# Mutating an antibody Fv against a DUF2116 family protein

The target, a DUF2116 family Zn-ribbon domain-containing protein from Flavobacteriales: MEQLNCKNCNEPLSGRVDKRFCDDHCRNAYHNDSRRARSAQKRTVQVHLSRNYRILSALRARGVREVHEEYLRGQGFDDRFCTERSQENTTIVFDLMLERRDNFSFRLLGRQN

The starting Fv: VH: QVQLVQSGAEVKKPGSSVKVSCKASGGTSGLVLYSWVRQAPGQGLEWMGWIDPLLGTTNYAQKFQGRVIITADESSNTAYMELNSLKSEDTAVYYCAKNTFHDYSSGIPPDDYFKQIWGQGTMVTVSS VL: DIVLTQTPLSLPVSLGDQASISCRSSQSSGSSSLSNSVHWYLQKPGQSPKLLIYKVSNRASGVPDRFSGSGSGTDFTLKISRVEAEDLGVYFCSQLSRGSQRTFGAGTKLELK

This is the structural model for those sequences.
Amino acid sequence: MEQLNCKNCNEPLSGRVDKRFCDDHCRNAYHNDSRRARSAQKRTVQVHLSRNYRILSALRARGVREVHEEYLRGQGFDDRFCTERSQENTTIVFDLMLERRDNFSFRLLGRQN
Amino acid sequence: QVQLVQSGAEVKKPGSSVKVSCKASGGTSGLVLYSWVRQAPGQGLEWMGWIDPLLGTTNYAQKFQGRVIITADESSNTAYMELNSLKSEDTAVYYCAKNTFHDYSSGIPPDDYFKQIWGQGTMVTVSS
Amino acid sequence: DIVLTQTPLSLPVSLGDQASISCRSSQSSGSSSLSNSVHWYLQKPGQSPKLLIYKVSNRASGVPDRFSGSGSGTDFTLKISRVEAEDLGVYFCSQLSRGSQRTFGAGTKLELK
Repeated sequence: MEQLNCKNCNEPLSGRVDKRFCDDHCRNAYHNDSRRARSAQKRTVQVHLSRNYRILSALRARGVREVHEEYLRGQGFDDRFCTERSQENTTIVFDLMLERRDNFSFRLLGRQN
Repeated sequence: QVQLVQSGAEVKKPGSSVKVSCKASGGTSGLVLYSWVRQAPGQGLEWMGWIDPLLGTTNYAQKFQGRVIITADESSNTAYMELNSLKSEDTAVYYCAKNTFHDYSSGIPPDDYFKQIWGQGTMVTVSS
Repeated sequence: DIVLTQTPLSLPVSLGDQASISCRSSQSSGSSSLSNSVHWYLQKPGQSPKLLIYKVSNRASGVPDRFSGSGSGTDFTLKISRVEAEDLGVYFCSQLSRGSQRTFGAGTKLELK
């Protein structure tokens, strides 16, 4: 039988086999830290995703149909944050799509379906 | 030929501000980013930030966030970099660079996908 | 935050030698739909830096074919097949992070023995 440790302070536990925390203090600290960390991660993703969409929307509104990769990255576009990635060279942010045109550039399109 | 001409050397006291200009001659088609890079005496290159004159957006190096303001005047083809709260360690040559990306809407096949030209540099000396 | 480590920091050569300069990135850029934004610069004595190679291996306009760039993942190399006097100076690599922060290496001084 494996030794169970408190999820918060990592001290050995005794008692019930389903025990996870030393006391209510450790349980509350763990859940508060976990909730705070999870909320911060979600907020970070939301910020980057919104920025990516704003960049693509602004370019499309200015009539830009093809964009150089270095310019796009210079704007702060971060391709780790997208709503879907359908093929190796295609990144989708809500209703906008970046499709790789060549080694240097992307085609900026509106999404269909 | 496009050239970048920067404003002249400046001597500043600690705590003051400096604003360096960078004027591009000639027009370009396509998307443009103006970059600012500095070089302390005997040291390497340090990126400070970019501005997109089309969208008006900026991106600053984290080290300079809150102290640097980069602006552009599209009508005069001039970019500006203002550095506030100067310290002696801000003594450096300040360069601007213009990044020009191929204009795919022109119908002209790309010869260079990415061009970059540099200004001559502006020495800023911060001393008491 | 990318750290670029250039080796060597000083490279003494004779004219006509081959030269090789290494740039190692603390962060890989090869898993993204955006390609590597690794550039090489030469700063000759008393001059502004000038772009030599962009996006790993592409020579800028007017750069002689004795200059070549290569690399992938975290390791990048600039090679000069036959050093000429006008090639002397300090070589910098740079990389744009996914967070749109550009970093330069410390530089490699190419100088006569």

The site centres on the target helix from Glu69 to Gln75. The heavy chain covers Tyr71 and reaches Arg62, while the light chain meets Glu69, Glu70, Arg73, Asp79 and Phe104. Antibody residues are marked heavy or light and numbered sequentially along each chain; unmarked residues are the target's.

All structures and outcomes here are computed, so they are plausible but untested by experiment. Each step mutates the baseline, the best design so far.

## 1. Light Leu34 and light Leu96

With tryptophan in place of light Leu34 and phenylalanine in place of light Leu96, computed binding is about the same. The tryptophan newly reaches Leu72, Phe77 and Leu98, and the phenylalanine Glu70. Backbone hydrogen bonds to Asp79 and Arg73 disappear, perhaps offsetting the added surface. Neither mutation is kept.

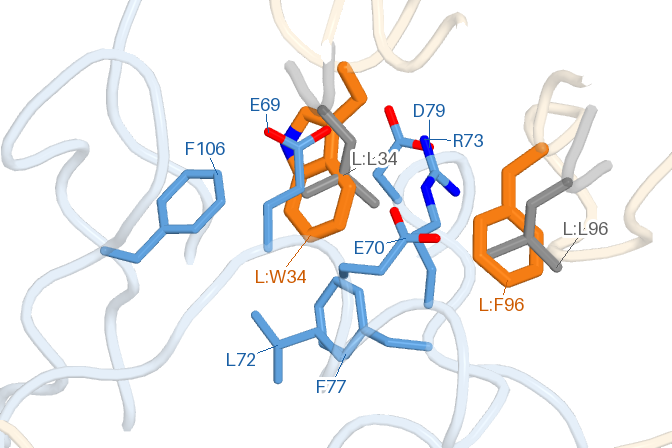
Tryptophan in place of light Leu34 and phenylalanine in place of light Leu96 (old side chains gray, new orange), with target residues including Glu70, Arg73 and Phe77 in blue. These views use one predicted model apiece and draw its polar contacts as dashes; some don't hold up in repeat predictions, and the text doesn't count them.

## 2. Heavy Leu55 and light Leu34

Phenylalanine goes in place of both heavy Leu55 and light Leu34, and computed binding goes up. The heavy-chain ring retains Ala58, Leu59 and Arg62 as neighbours. The light-chain ring adds Leu72 and Phe77, though the backbone bond to Asp79 is lost. Fuller hydrophobic contact may help, but similar reach brings no gain in step 1, and neither mutation is tested alone. Both enter the baseline.

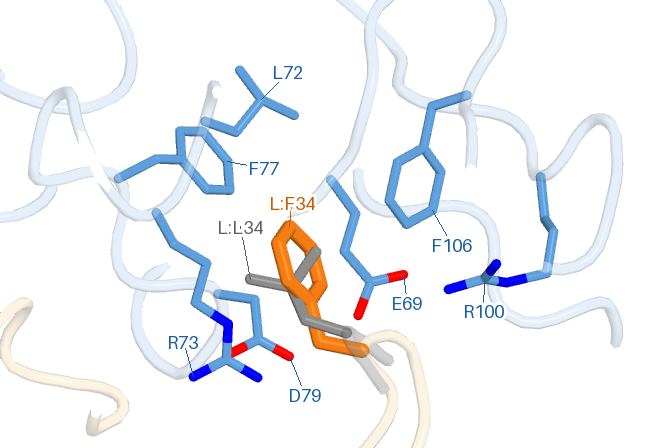
Phenylalanine in place of light Leu34, with target Leu72, Phe77 and Phe106.

## 3. Heavy Asp52 and light Ser35

With histidine in place of heavy Asp52 and lysine in place of light Ser35, computed binding goes down sharply. Histidine still touches Tyr71 and Gln75 but loses aspartate's hydrogen bonds to them. Lysine gives up serine's side-chain bond to Glu69 and brings positive charge near Arg100. Either could be responsible, and both are dropped.

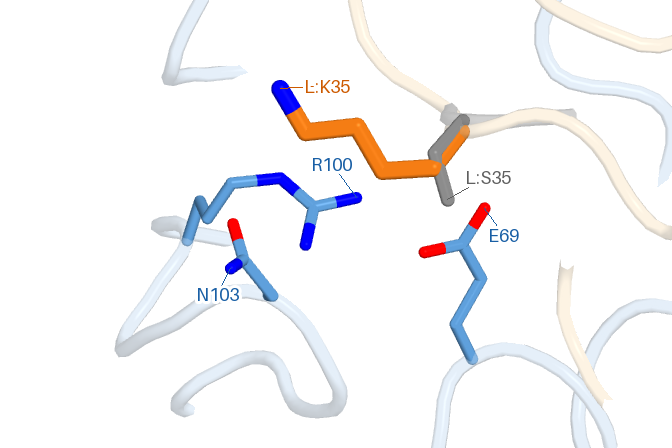
Lysine in place of light Ser35, with target Glu69 and Arg100.

## 4. Heavy Thr57 and light Ser100

Tyrosine in place of heavy Thr57 and threonine in place of light Ser100 leave computed binding roughly level. Tyrosine trades a hydrogen bond to Gln75 for one to Arg54. The new threonine touches Gly76 instead of bonding to the Arg73 backbone. These exchanges may balance, and the baseline stands.

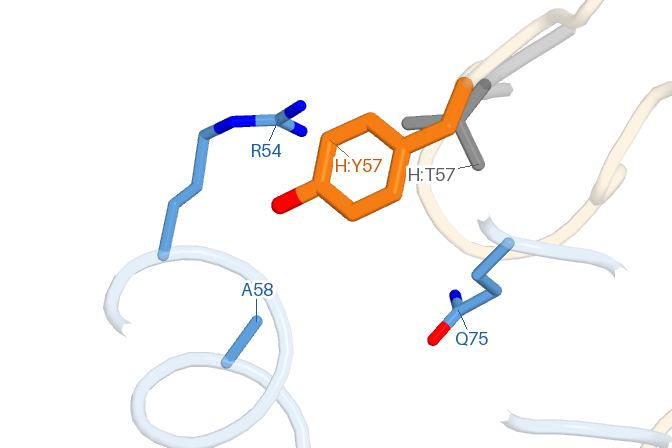
Tyrosine in place of heavy Thr57, with target Arg54 and Gln75.

## 5. Heavy Leu54 and heavy Phe114

With alanine in place of heavy Leu54 and arginine in place of heavy Phe114, computed binding goes down. Leucine lies against Arg62, which the shorter alanine hardly reaches. The phenylalanine only grazes His68, and arginine finds no lasting partner. Lost cover over Arg62 is a plausible cause, though the new charge could also unsettle the heavy-chain loop. The pair is discarded.

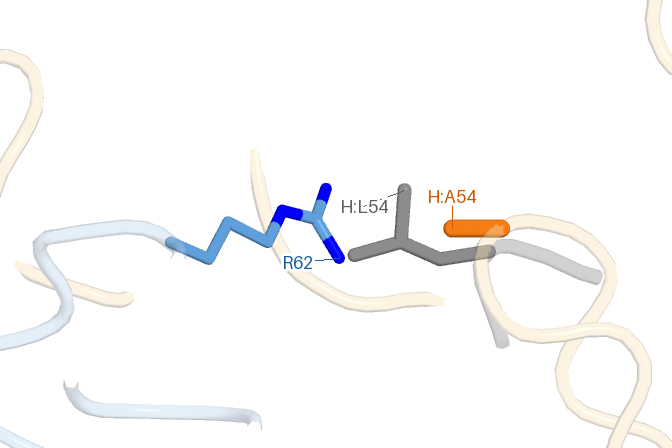
Alanine in place of heavy Leu54, with target Arg62.

## 6. Heavy Phe101 and heavy Tyr113

Serine in place of heavy Phe101 and isoleucine in place of heavy Tyr113 send computed binding down. Serine retains His68 but loses the ring's contact with Glu70 and Tyr71. Isoleucine still meets Phe104 and adds His68, so uncovering the central helix seems the likelier cost. Neither carries forward.

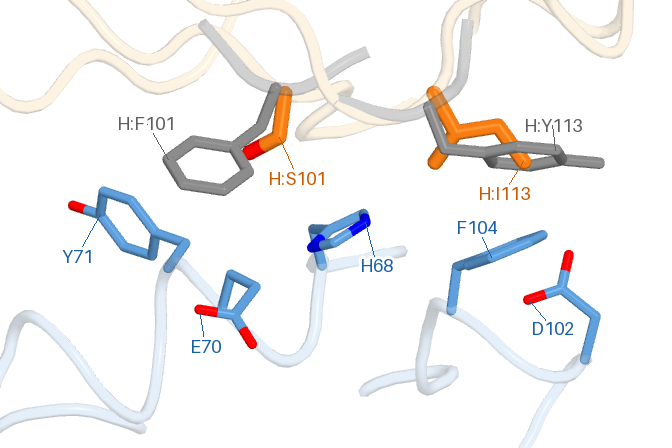
Serine in place of heavy Phe101 and isoleucine in place of heavy Tyr113, with target His68, Tyr71 and Phe104.

## 7. Heavy Leu31 and heavy Leu33

With phenylalanine in place of both heavy Leu31 and heavy Leu33, computed binding goes up. Both stay against Tyr71, the first adding Val64 and the second Gln75. The broader rings probably enclose the target's tyrosine more fully, though their separate shares are unknown. This design becomes the baseline.

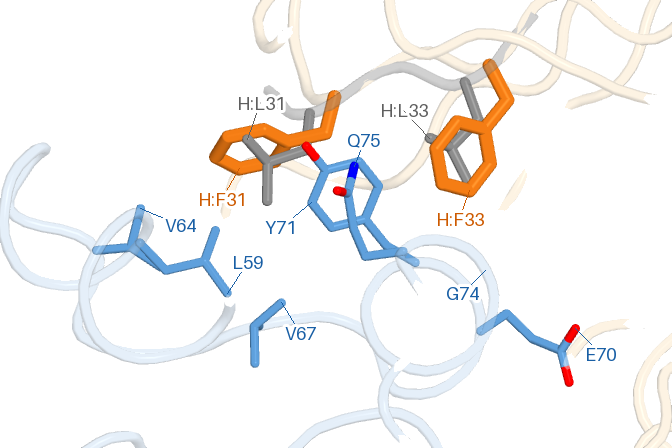
Phenylalanine in place of heavy Leu31 and heavy Leu33, with target Val64, Tyr71 and Gln75.

## 8. Heavy Thr57 and light Phe34

Asparagine goes in place of heavy Thr57 and arginine in place of light Phe34, and computed binding hardly moves. Asparagine preserves the hydrogen bond to Gln75. Arginine loses the ring's neighbours, including Leu72, Phe77 and Phe106, and lies beside positively charged Arg100. The contacts do not explain why this costs so little. The baseline is unchanged.

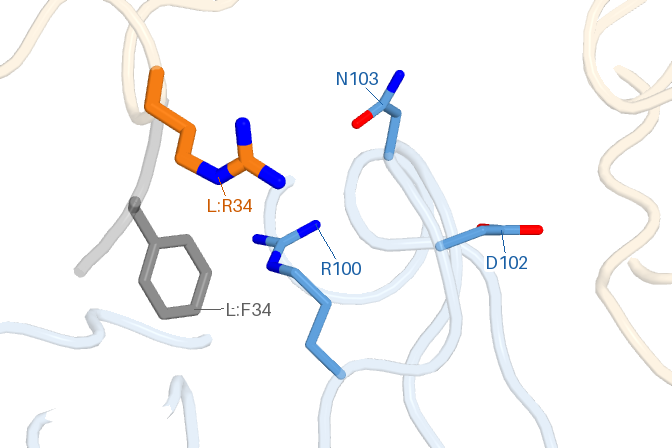
Arginine in place of light Phe34, with target Arg100 and Asp102 and the old binder overlaid on the new pose.

## 9. Light Ser37 and light Tyr54

With arginine in place of light Ser37 and isoleucine in place of light Tyr54, computed binding goes down steeply. Serine's hydrogen bond to Glu70 gives way to a bulky positive group that probably repels Arg73. Isoleucine, at a framework position, loses most of tyrosine's contact with Phe104. Both are set aside.

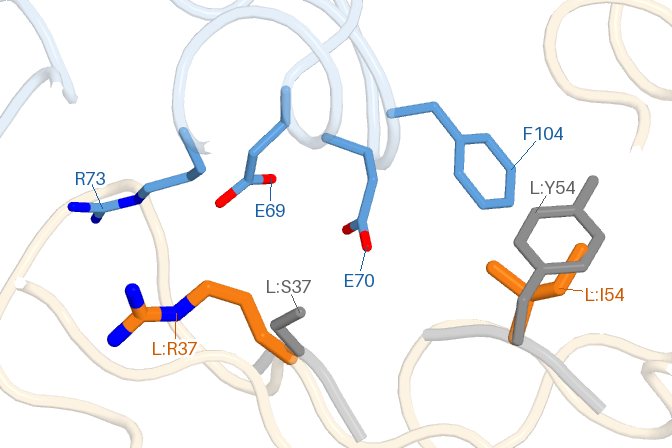
Arginine in place of light Ser37 and isoleucine in place of light Tyr54, with target Glu70, Arg73 and Phe104.

## 10. Light Ser32 and light Tyr54

Asparagine in place of light Ser32 and glutamine in place of light Tyr54 leave computed binding about even. Asparagine rests against Arg85, whereas serine only brushes Asn89. Glutamine largely lets go of Phe104, as isoleucine does, suggesting that the arginine is the larger problem in step 9. The baseline stays.

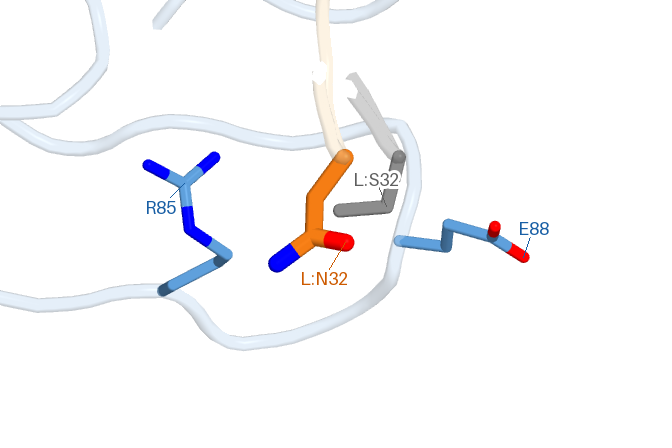
Asparagine in place of light Ser32, with target Arg85 and Glu88.

## 11. Light Phe34 and light Ser35

With valine in place of light Phe34 and glycine in place of light Ser35, computed binding holds about steady. Valine retains only Asp79 and Phe106. Glycine bonds to Glu69 and Arg73 through its backbone. Serine's side-chain bond thus looks dispensable, and its loss alone is unlikely to explain step 3. Neither is adopted.

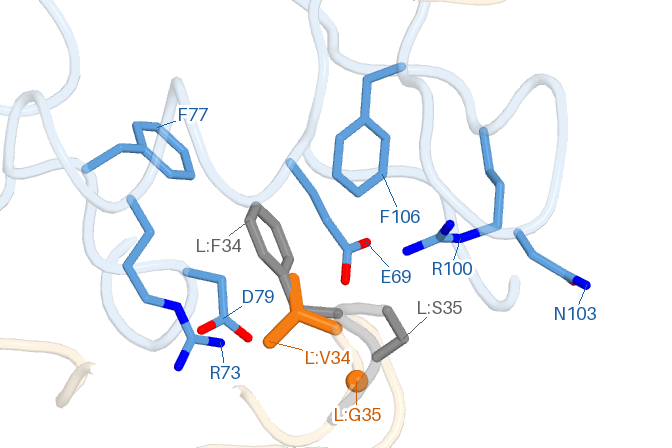
Valine in place of light Phe34 and glycine in place of light Ser35, with target Glu69, Asp79 and Phe106.

## 12. Heavy Phe33 and heavy Tyr104

Tyrosine in place of heavy Phe33 and leucine in place of heavy Tyr104 make little difference to computed binding. The new tyrosine keeps the ring contacts and adds hydrogen bonds to Tyr71 and Gln75. Leucine stays along Glu66 to His68 but loses Ser105. The added bonds may merely repay the cost of taking a hydroxyl out of water. The baseline remains.

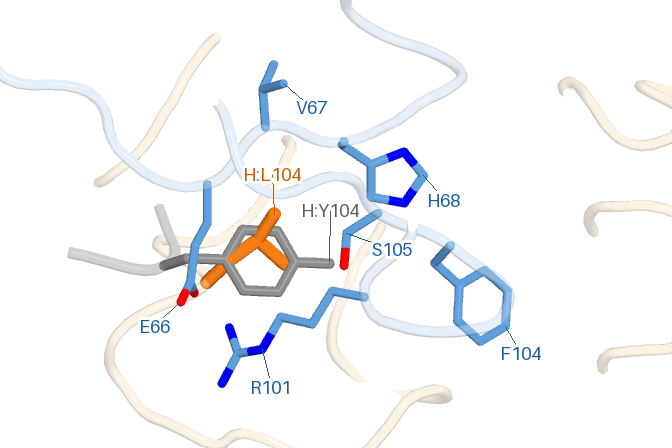
Leucine in place of heavy Tyr104, with target Glu66, His68 and Ser105.

## 13. Heavy Leu54 and light Arg98

With tryptophan in place of heavy Leu54 and tyrosine in place of light Arg98, computed binding is essentially unchanged. Tryptophan keeps Arg62 covered and reaches Val64. Tyrosine removes both a salt bridge to Asp79 and a like charge beside Arg80, effects that may cancel. Neither is retained.

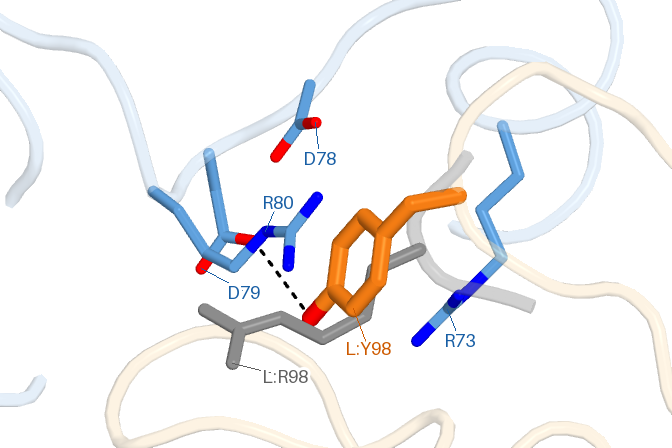
Tyrosine in place of light Arg98, with target Asp79 and Arg80.

## 14. Heavy Tyr113 and light Phe34

Arginine goes in place of heavy Tyr113 and tyrosine in place of light Phe34, and computed binding goes down by a wide margin. Arginine loses Phe104 and makes only glancing contacts. The new tyrosine bonds to the Phe77 backbone but leaves Glu69, Leu72 and Phe106. Since light position 34 tolerates arginine and valine, the heavy-chain mutation is the likelier cause, though it is not isolated. Both are dropped.

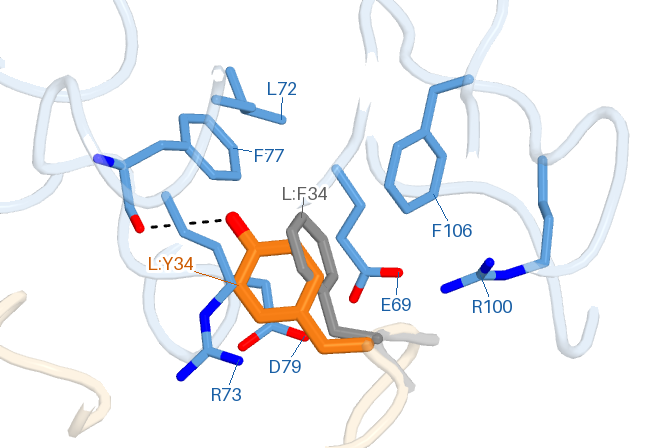
Tyrosine in place of light Phe34, with target Arg73, Phe77 and Asp79.

## The resulting design

The best design comes from step 7, with phenylalanine at heavy positions 31, 33 and 55 and light position 34. Its computed binding is above the start's, and its interface is predicted with moderate confidence.

Its sequence: VH: QVQLVQSGAEVKKPGSSVKVSCKASGGTSGFVFYSWVRQAPGQGLEWMGWIDPLFGTTNYAQKFQGRVIITADESSNTAYMELNSLKSEDTAVYYCAKNTFHDYSSGIPPDDYFKQIWGQGTMVTVSS VL: DIVLTQTPLSLPVSLGDQASISCRSSQSSGSSSFSNSVHWYLQKPGQSPKLLIYKVSNRASGVPDRFSGSGSGTDFTLKISRVEAEDLGVYFCSQLSRGSQRTFGAGTKLELK

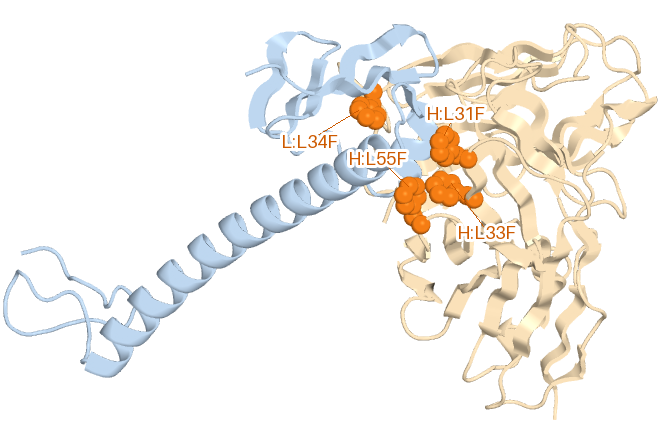
The final complex, target pale blue and binder pale orange, with side chains that differ from the start as orange spheres.

## What the target wants

The predictions favor aromatic cover around Tyr71 from heavy positions 31, 33 and 101, alongside the hydrogen bonds of heavy Asp52. They also favor a large hydrophobic residue at heavy position 54 against Arg62, and heavy Tyr113 against Phe104. Phenylalanines at heavy position 55 and light position 34 help as a pair, although the latter position accepts varied side chains. All mutations come in pairs, so each assignment is an inference.

Near Glu69 and Glu70, the predictions favor small, neutral residues: serine or glycine at light position 35 and serine at light position 37. They argue against long, positive side chains there, close to Arg100 and Arg73, against arginine at heavy position 113, and against shrinking heavy Leu54 or heavy Phe101.